Researcher: The target is bacterial thioredoxin, a small protein that reduces disulfide bonds. The site is the surface around its pair of active-site cysteines, and the binder is a helical minibinder of 69 residues.

Target sequence: MAAKAVTEHEWEAEVLQSPVPVLVDFWAIWCGPCRLIAPIVEELAVQYAGKLKVLKVDVDKEQNLAIRHGIMSIPTLLLFKNGQVVDQIVGALPKGVIEERVKRHLD

Starting binder: SFERRVRRRLFLMGPSLFEMVEELGIELDEEGFRRIRENLMLEPESEEEKRLFERLFREKYREYLRERR

A model of the two together, with the target as the first chain:
Amino acid sequence: MAAKAVTEHEWEAEVLQSPVPVLVDFWAIWCGPCRLIAPIVEELAVQYAGKLKVLKVDVDKEQNLAIRHGIMSIPTLLLFKNGQVVDQIVGALPKGVIEERVKRHLD
Amino acid sequence: SFERRVRRRLFLMGPSLFEMVEELGIELDEEGFRRIRENLMLEPESEEEKRLFERLFREKYREYLRERR
């Protein structure tokens, strides 16, 4: 899977210190809408490999990460650039909408 | 616990769950609640847990309807 799971222990290195923008998918197995966008997230991970890092956070396994980032609903995609959140995409939106928002921040 | 799982999943699903229920025309009867629970992967072990789910679901749905305004 091009979209990789990330844990709290890996967060600093994988997200905050990433040399490229990072799209983080906050999800859970029991979330139907999360399952609907999972293929889109995977497609973006493949399409923008080298320009975008795509990570997944299971909110049941990583509850502190979800709390720390104020995740109030799932799915939520957070886009990080240079260690800072630059966009928050809430809900199961079409691929084109998600992609357009992500592309704004790619070099 | 079952109750904790129900509350957490209803909270995190937020409007998306209720929008889906409305779009699919799911009635809030025994069959409808079964479909909703299956979608959320919640498996009650008793009639008491089924009634608990239904009560908590209706409470959140009322909140959703009020906030949609």

How do they meet?

Modeller: All structures and outcomes here are computed rather than measured, so real binding may differ. In the binder's first helix, R8 forms a salt bridge with target D60, R9 rests on W30, and F11 on M72. Binder L12 lies against W30 and I74, with a backbone-to-backbone hydrogen bond to I74. From the binder's loops, M13 covers target W30, C31 and P33, and M41 meets I29 and W30.

Researcher: What does S16D do to affinity for the target?

Modeller: It is predicted to leave it about the same, so the starting design stays. Binder S16, in the second helix, has no steady target contact, and aspartate only grazes target P33, I74, G91 and A92, apparently too lightly to matter.

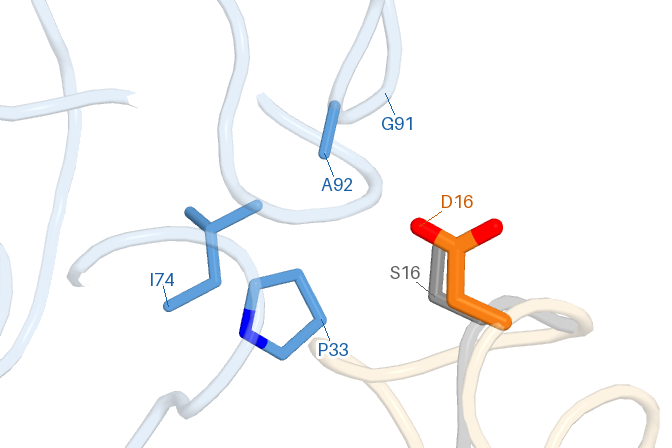
S16D near target P33, I74, G91 and A92, with the old side chain gray, the new one orange and target residues blue. Each close-up shows one of several predicted models, with close polar atoms joined by dashes; the text goes by what most predictions agree on, which may be fewer bonds.

Researcher: If we introduce R9N, should we expect the binder to improve?

Modeller: Yes, a large improvement is expected, and this becomes the running best. The smaller, neutral asparagine still rests on target W30. Binder S16 gains contact with target P33, and M20 with G32 and P33, while R8 loses V59 and Q63, and M41 loses W30. Removing the long arginine may let the second helix settle onto the target.

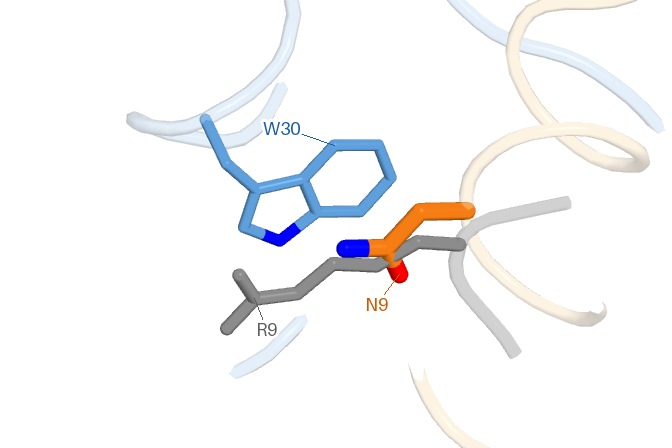
R9N beside target W30.

Researcher: Is L12Y expected to enhance or reduce affinity?

Modeller: It is expected to reduce it sharply, so we keep leucine. No reliable bound arrangement emerges to replace leucine's fit against target W30 and I74, and the contacts don't reveal why.

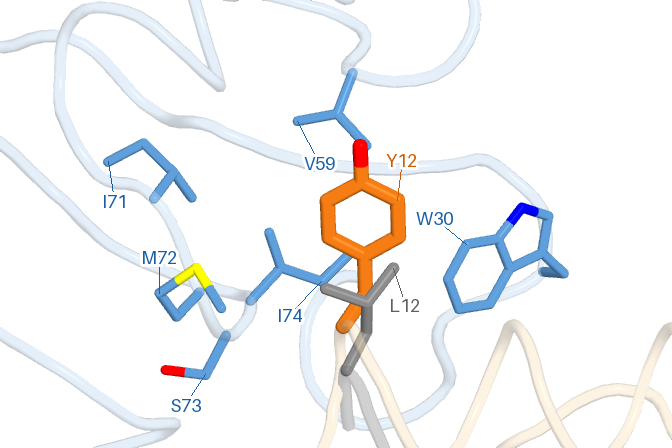
L12Y among target W30, V59 and I71 to I74.

Researcher: Is R8Q/L12A/M13K/L40I expected to increase affinity?

Modeller: No, a large decrease is expected, with no dependable placement on the target. Glutamine cannot form R8's salt bridge with target D60, alanine offers W30 and I74 less surface, and lysine puts a charge where M13 covers a nonpolar patch. Binder L40, in the third helix, also changes, so no single replacement can be blamed.

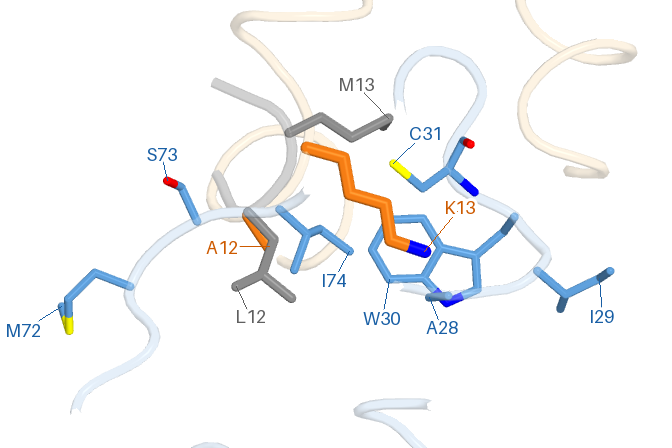
M13K and L12A laid onto the earlier pose, near target W30, C31 and I74.

Researcher: Claim: S16D, now on top of R9N, binds better than the running best. Agree or disagree?

Modeller: Disagree; it is predicted to bind far worse, and its position becomes uncertain. Binder S16 now lies against target P33, which may make this position more sensitive than it was at the start.

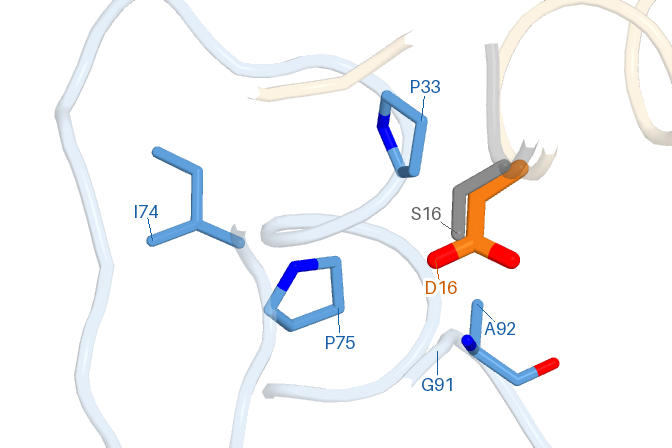
S16D laid onto the earlier pose, near target P33, G91 and A92.

Researcher: Does M13Y/L17M/N39K/L40K weaken binding?

Modeller: Yes, greatly in the prediction, which finds no convincing complex. Binder N39 hydrogen-bonds to target R35 and L40 brushes it, so lysines there might be repelled. The replacements at 13 and 17, both near target P33, could also contribute.

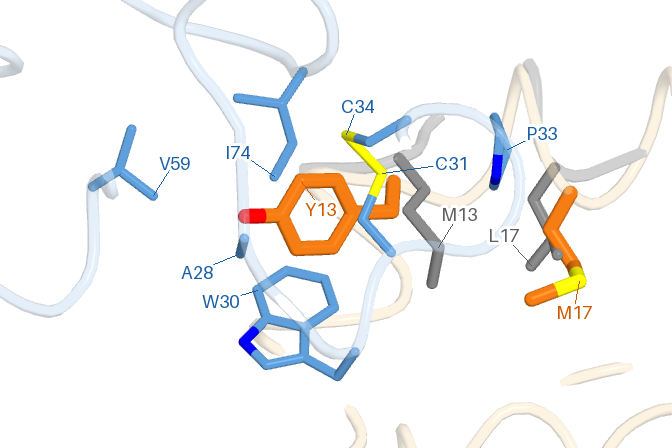
M13Y and L17M laid onto the earlier pose, near target W30, C31 and P33.

Researcher: What does M20Q/L40M do to affinity?

Modeller: It reduces predicted affinity steeply, leaving the docking unresolved. Binder M20 covers target G32, P33 and L36, a nonpolar patch that probably suits glutamine less well. Its effect cannot be separated from that of L40M.

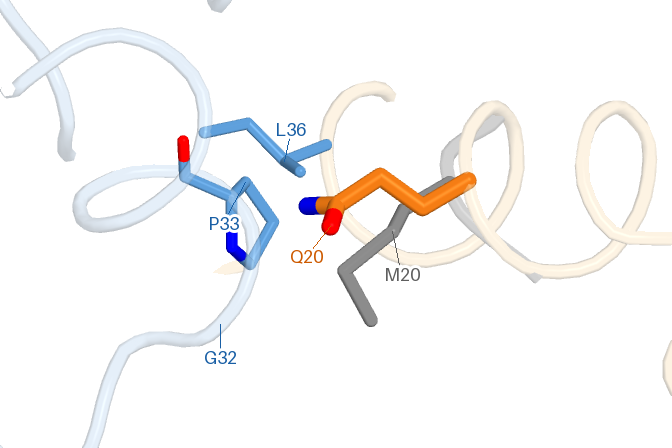
M20Q laid onto the earlier pose, beside target G32, P33 and L36.

Researcher: Should we expect L12M/L40D to improve the binder?

Modeller: No, expect a large decline and no trustworthy binding mode. Methionine is more flexible than the leucine against target W30 and I74, and aspartate brings a charge near W30 and G32, albeit also near R35. Either might be responsible.

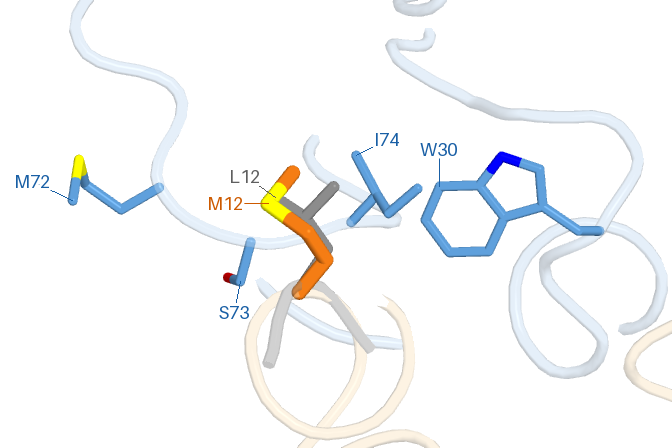
L12M near target W30, M72, S73 and I74.

Researcher: Is M13L/L40F expected to be enhancing or reducing?

Modeller: Strongly reducing, by the prediction, with no settled placement. Both replacements stay hydrophobic and both sit near target W30, which suggests that shape matters here as well as greasiness.

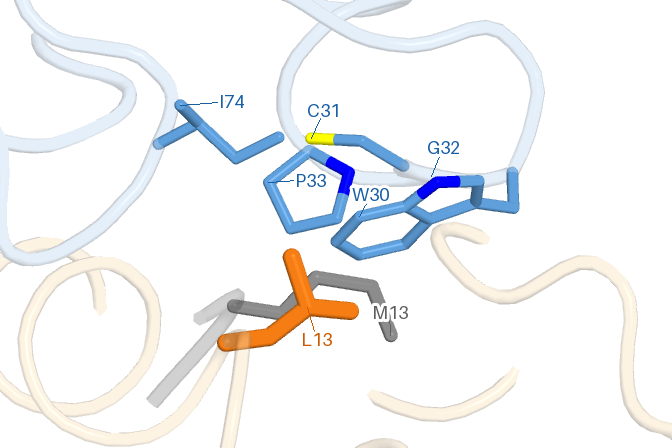
M13L near target W30, C31, G32 and P33.

Researcher: Is L12Y/S16D expected to increase affinity?

Modeller: No, a large decrease is expected. Each replacement alone unsettles the running best, and pairing them restores no reliable fit against target W30, I74 or P33.

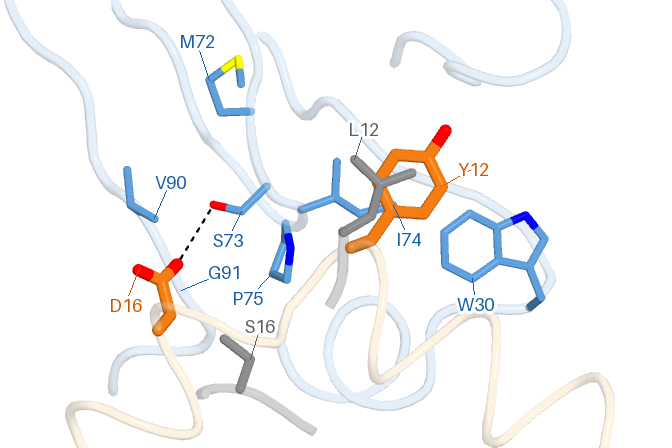
L12Y and S16D near target W30, I74, P75 and G91.

Researcher: Claim: L17H binds better than the running best. Agree or disagree?

Modeller: Disagree; predicted binding is far worse, with no clear bound arrangement. Binder L17, in the second helix, only skims target P33, so that contact hardly explains such a loss.

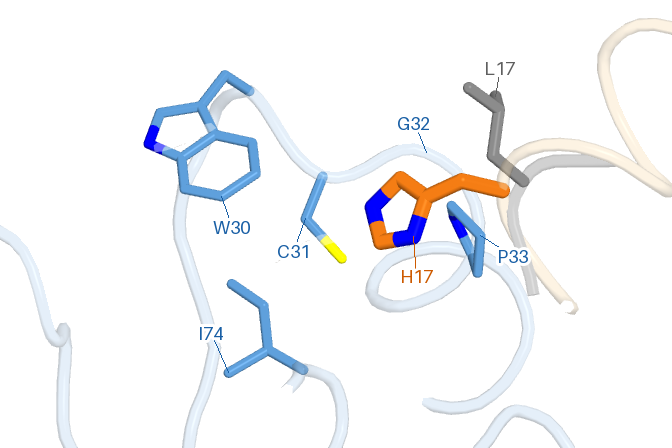
L17H near target W30, C31, G32 and P33.

Researcher: Does R8L/S16E/N39F/L40I weaken binding?

Modeller: Yes, a severe weakening is predicted, and the binder has no secure position. Leucine gives up the salt bridge to target D60, and phenylalanine cannot hydrogen-bond to R35 through its side chain. These are plausible costs, but they are entangled with the other replacements.

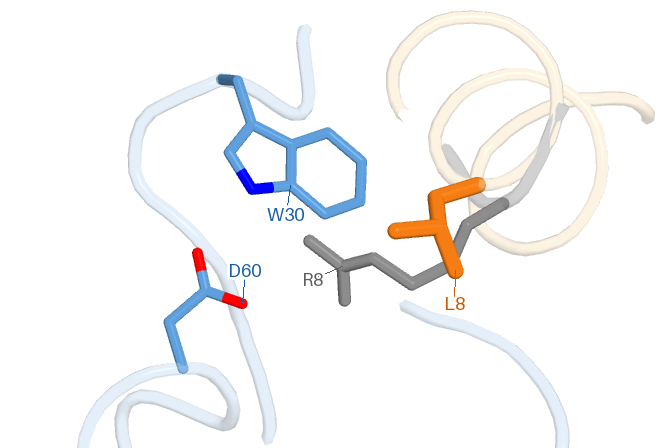
R8L laid onto the earlier pose, near target W30 and D60.

Researcher: What does L40Y alone do to affinity?

Modeller: It lowers predicted affinity greatly, and no credible complex forms. Binder L40 only brushes target W30, G32 and R35, but there may be little room for a large ring. Its contacts don't settle the cause.

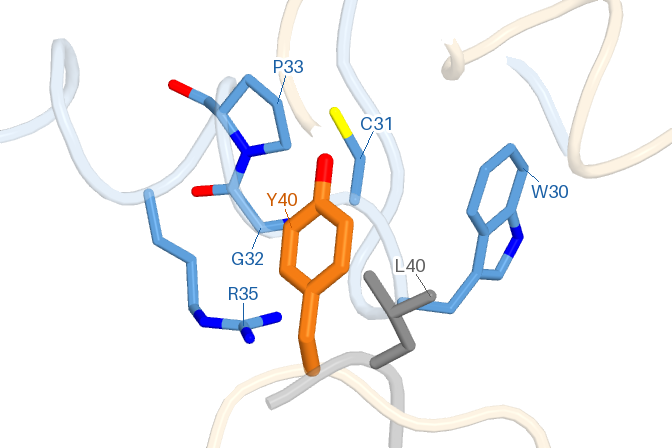
L40Y laid onto the earlier pose, near target W30, G32 and R35.

Researcher: If we introduce L17V, should we expect an improvement?

Modeller: No, expect a decline, though the binder stays docked. Valine skims target P33 as leucine does, and binder M41 gains contact with R35. Neither explains the drop, although valine is generally less comfortable in a helix. The running best still carries only R9N.

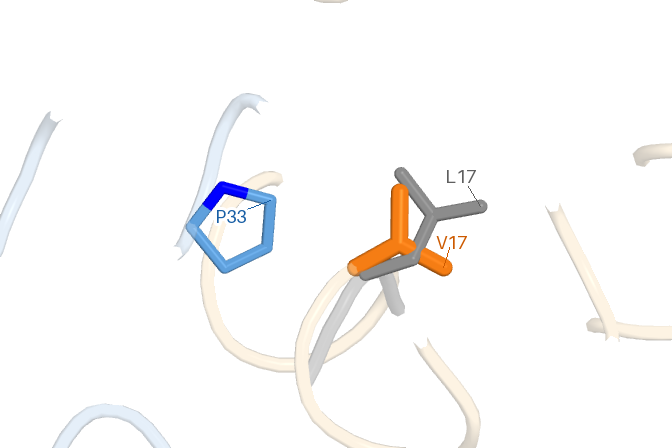
L17V beside target P33.

Researcher: Is L12Y/S16D/L17H/N39D expected to enhance or reduce affinity?

Modeller: It is expected to enhance it, and this becomes the running best. Binder Y12 keeps leucine's contacts, including the backbone bond to target I74, and extends to V59, I71 and S73. D16 stays on target P33 and hydrogen-bonds to the backbone of A92, while H17 sits more firmly on P33. D39 exchanges asparagine's hydrogen bonds to R35 for a salt bridge. Binder N9 gains a hydrogen bond to target W30, and L40 and M41 settle against that ring, while M13 loses its contacts.

L12Y, S16D and L17H each hurt the same parent alone, so the replacements appear to depend on one another. N39D is never tried alone and cannot take the credit.

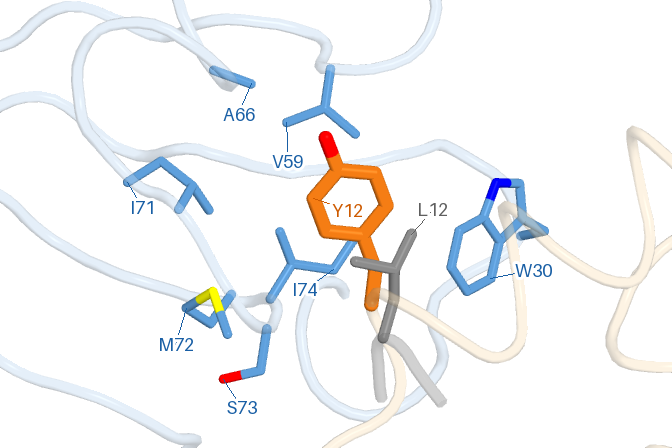
L12Y among target W30, V59, I71, S73 and I74.

Researcher: Is V6A/V21I expected to increase affinity?

Modeller: Yes, an increase is expected, and both are carried forward. Neither position, in the binder's first and second helices, has steady target contact before or after. Binder H17 now also reaches target W30 and C31, so the pair may act indirectly by adjusting how the helices sit.

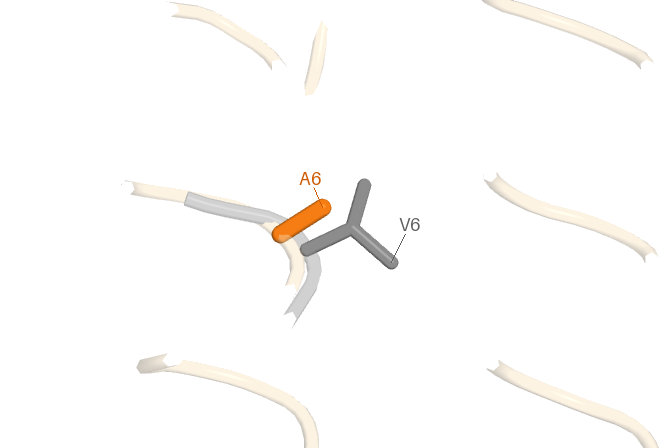
V6A, with no target residue close enough to be drawn.

Researcher: Claim: R8M/H17N/M20K/L40Q binds better than the running best. Agree or disagree?

Modeller: Disagree; it is predicted to be far worse, with no dependable docking. Methionine removes the charge paired with target D60, asparagine drops the ring against W30, C31 and P33, and polar side chains replace the binder's nonpolar M20 and L40. Any of these could contribute.

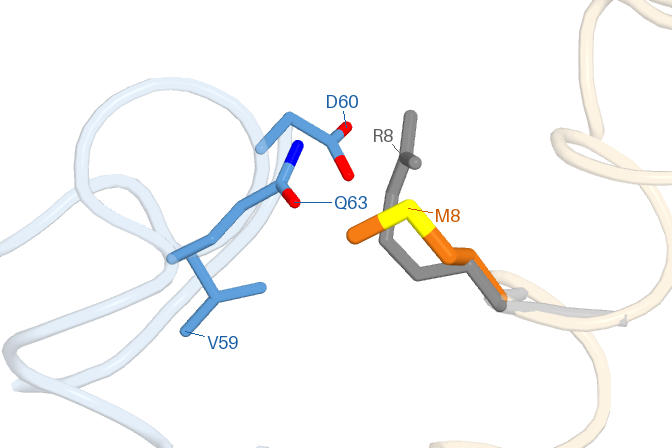
R8M laid onto the earlier pose, near target V59, D60 and Q63.

Researcher: Does R8S/N9Y/Y12I/H17F weaken binding?

Modeller: Yes, markedly in the prediction, and the placement becomes unreliable. Serine cannot form the salt bridge to target D60, and isoleucine probably lacks tyrosine's reach toward V59 and I71. Positions 9 and 17 both gain bulk beside target W30. The individual effects are unresolved.

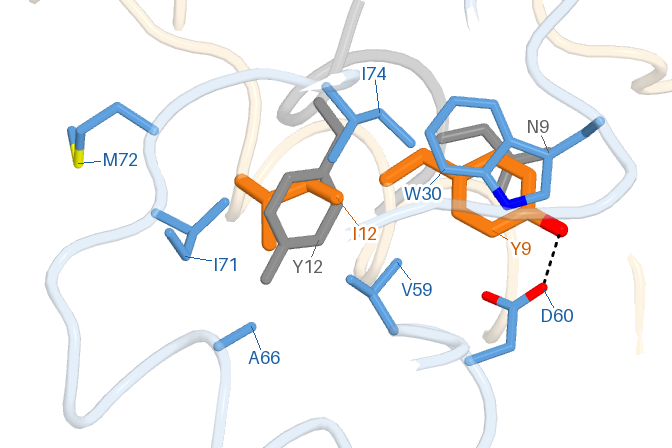
Y12I and N9Y near target W30, V59, I71 and I74.

Researcher: Which design is best overall?

Modeller: The one carrying V6A/R9N/L12Y/S16D/L17H/V21I/N39D. It is predicted to bind far better than the start, with a confidently modelled interface.

Final binder: SFERRARRNLFYMGPDHFEMIEELGIELDEEGFRRIREDLMLEPESEEEKRLFERLFREKYREYLRERR

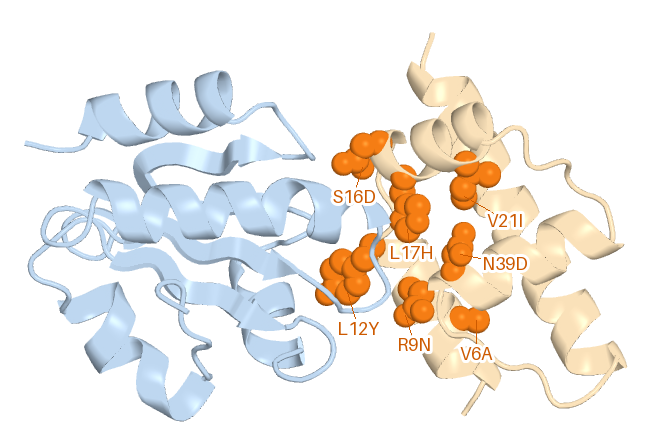
The final complex, with the target pale blue, the binder pale orange and side chains that differ from the start as orange spheres.

Researcher: What does this target want from a binder?

Modeller: The predictions favor surrounding target W30, here with binder N9, Y12, M13, H17, L40 and M41. The clearest single gain comes from a compact, neutral asparagine replacing arginine at 9. Position 12 supplies a backbone bond to target I74 and a largely nonpolar side chain, with F11 alongside on M72. Binder M20 provides nonpolar cover for target G32, P33 and L36, and R8 a positive charge for D60, though neither is changed in isolation.

Tyrosine at 12, aspartate at 16 and histidine at 17 are favored as a set with aspartate at 39, whose salt bridge to target R35 is not evident in the final interface. Avoid introducing the first three singly after R9N. The predictions also disfavor valine at 17, tyrosine at 40, and combinations that strip away the pairing with D60 or put polar side chains on the nonpolar contacts at binder positions 20 and 40.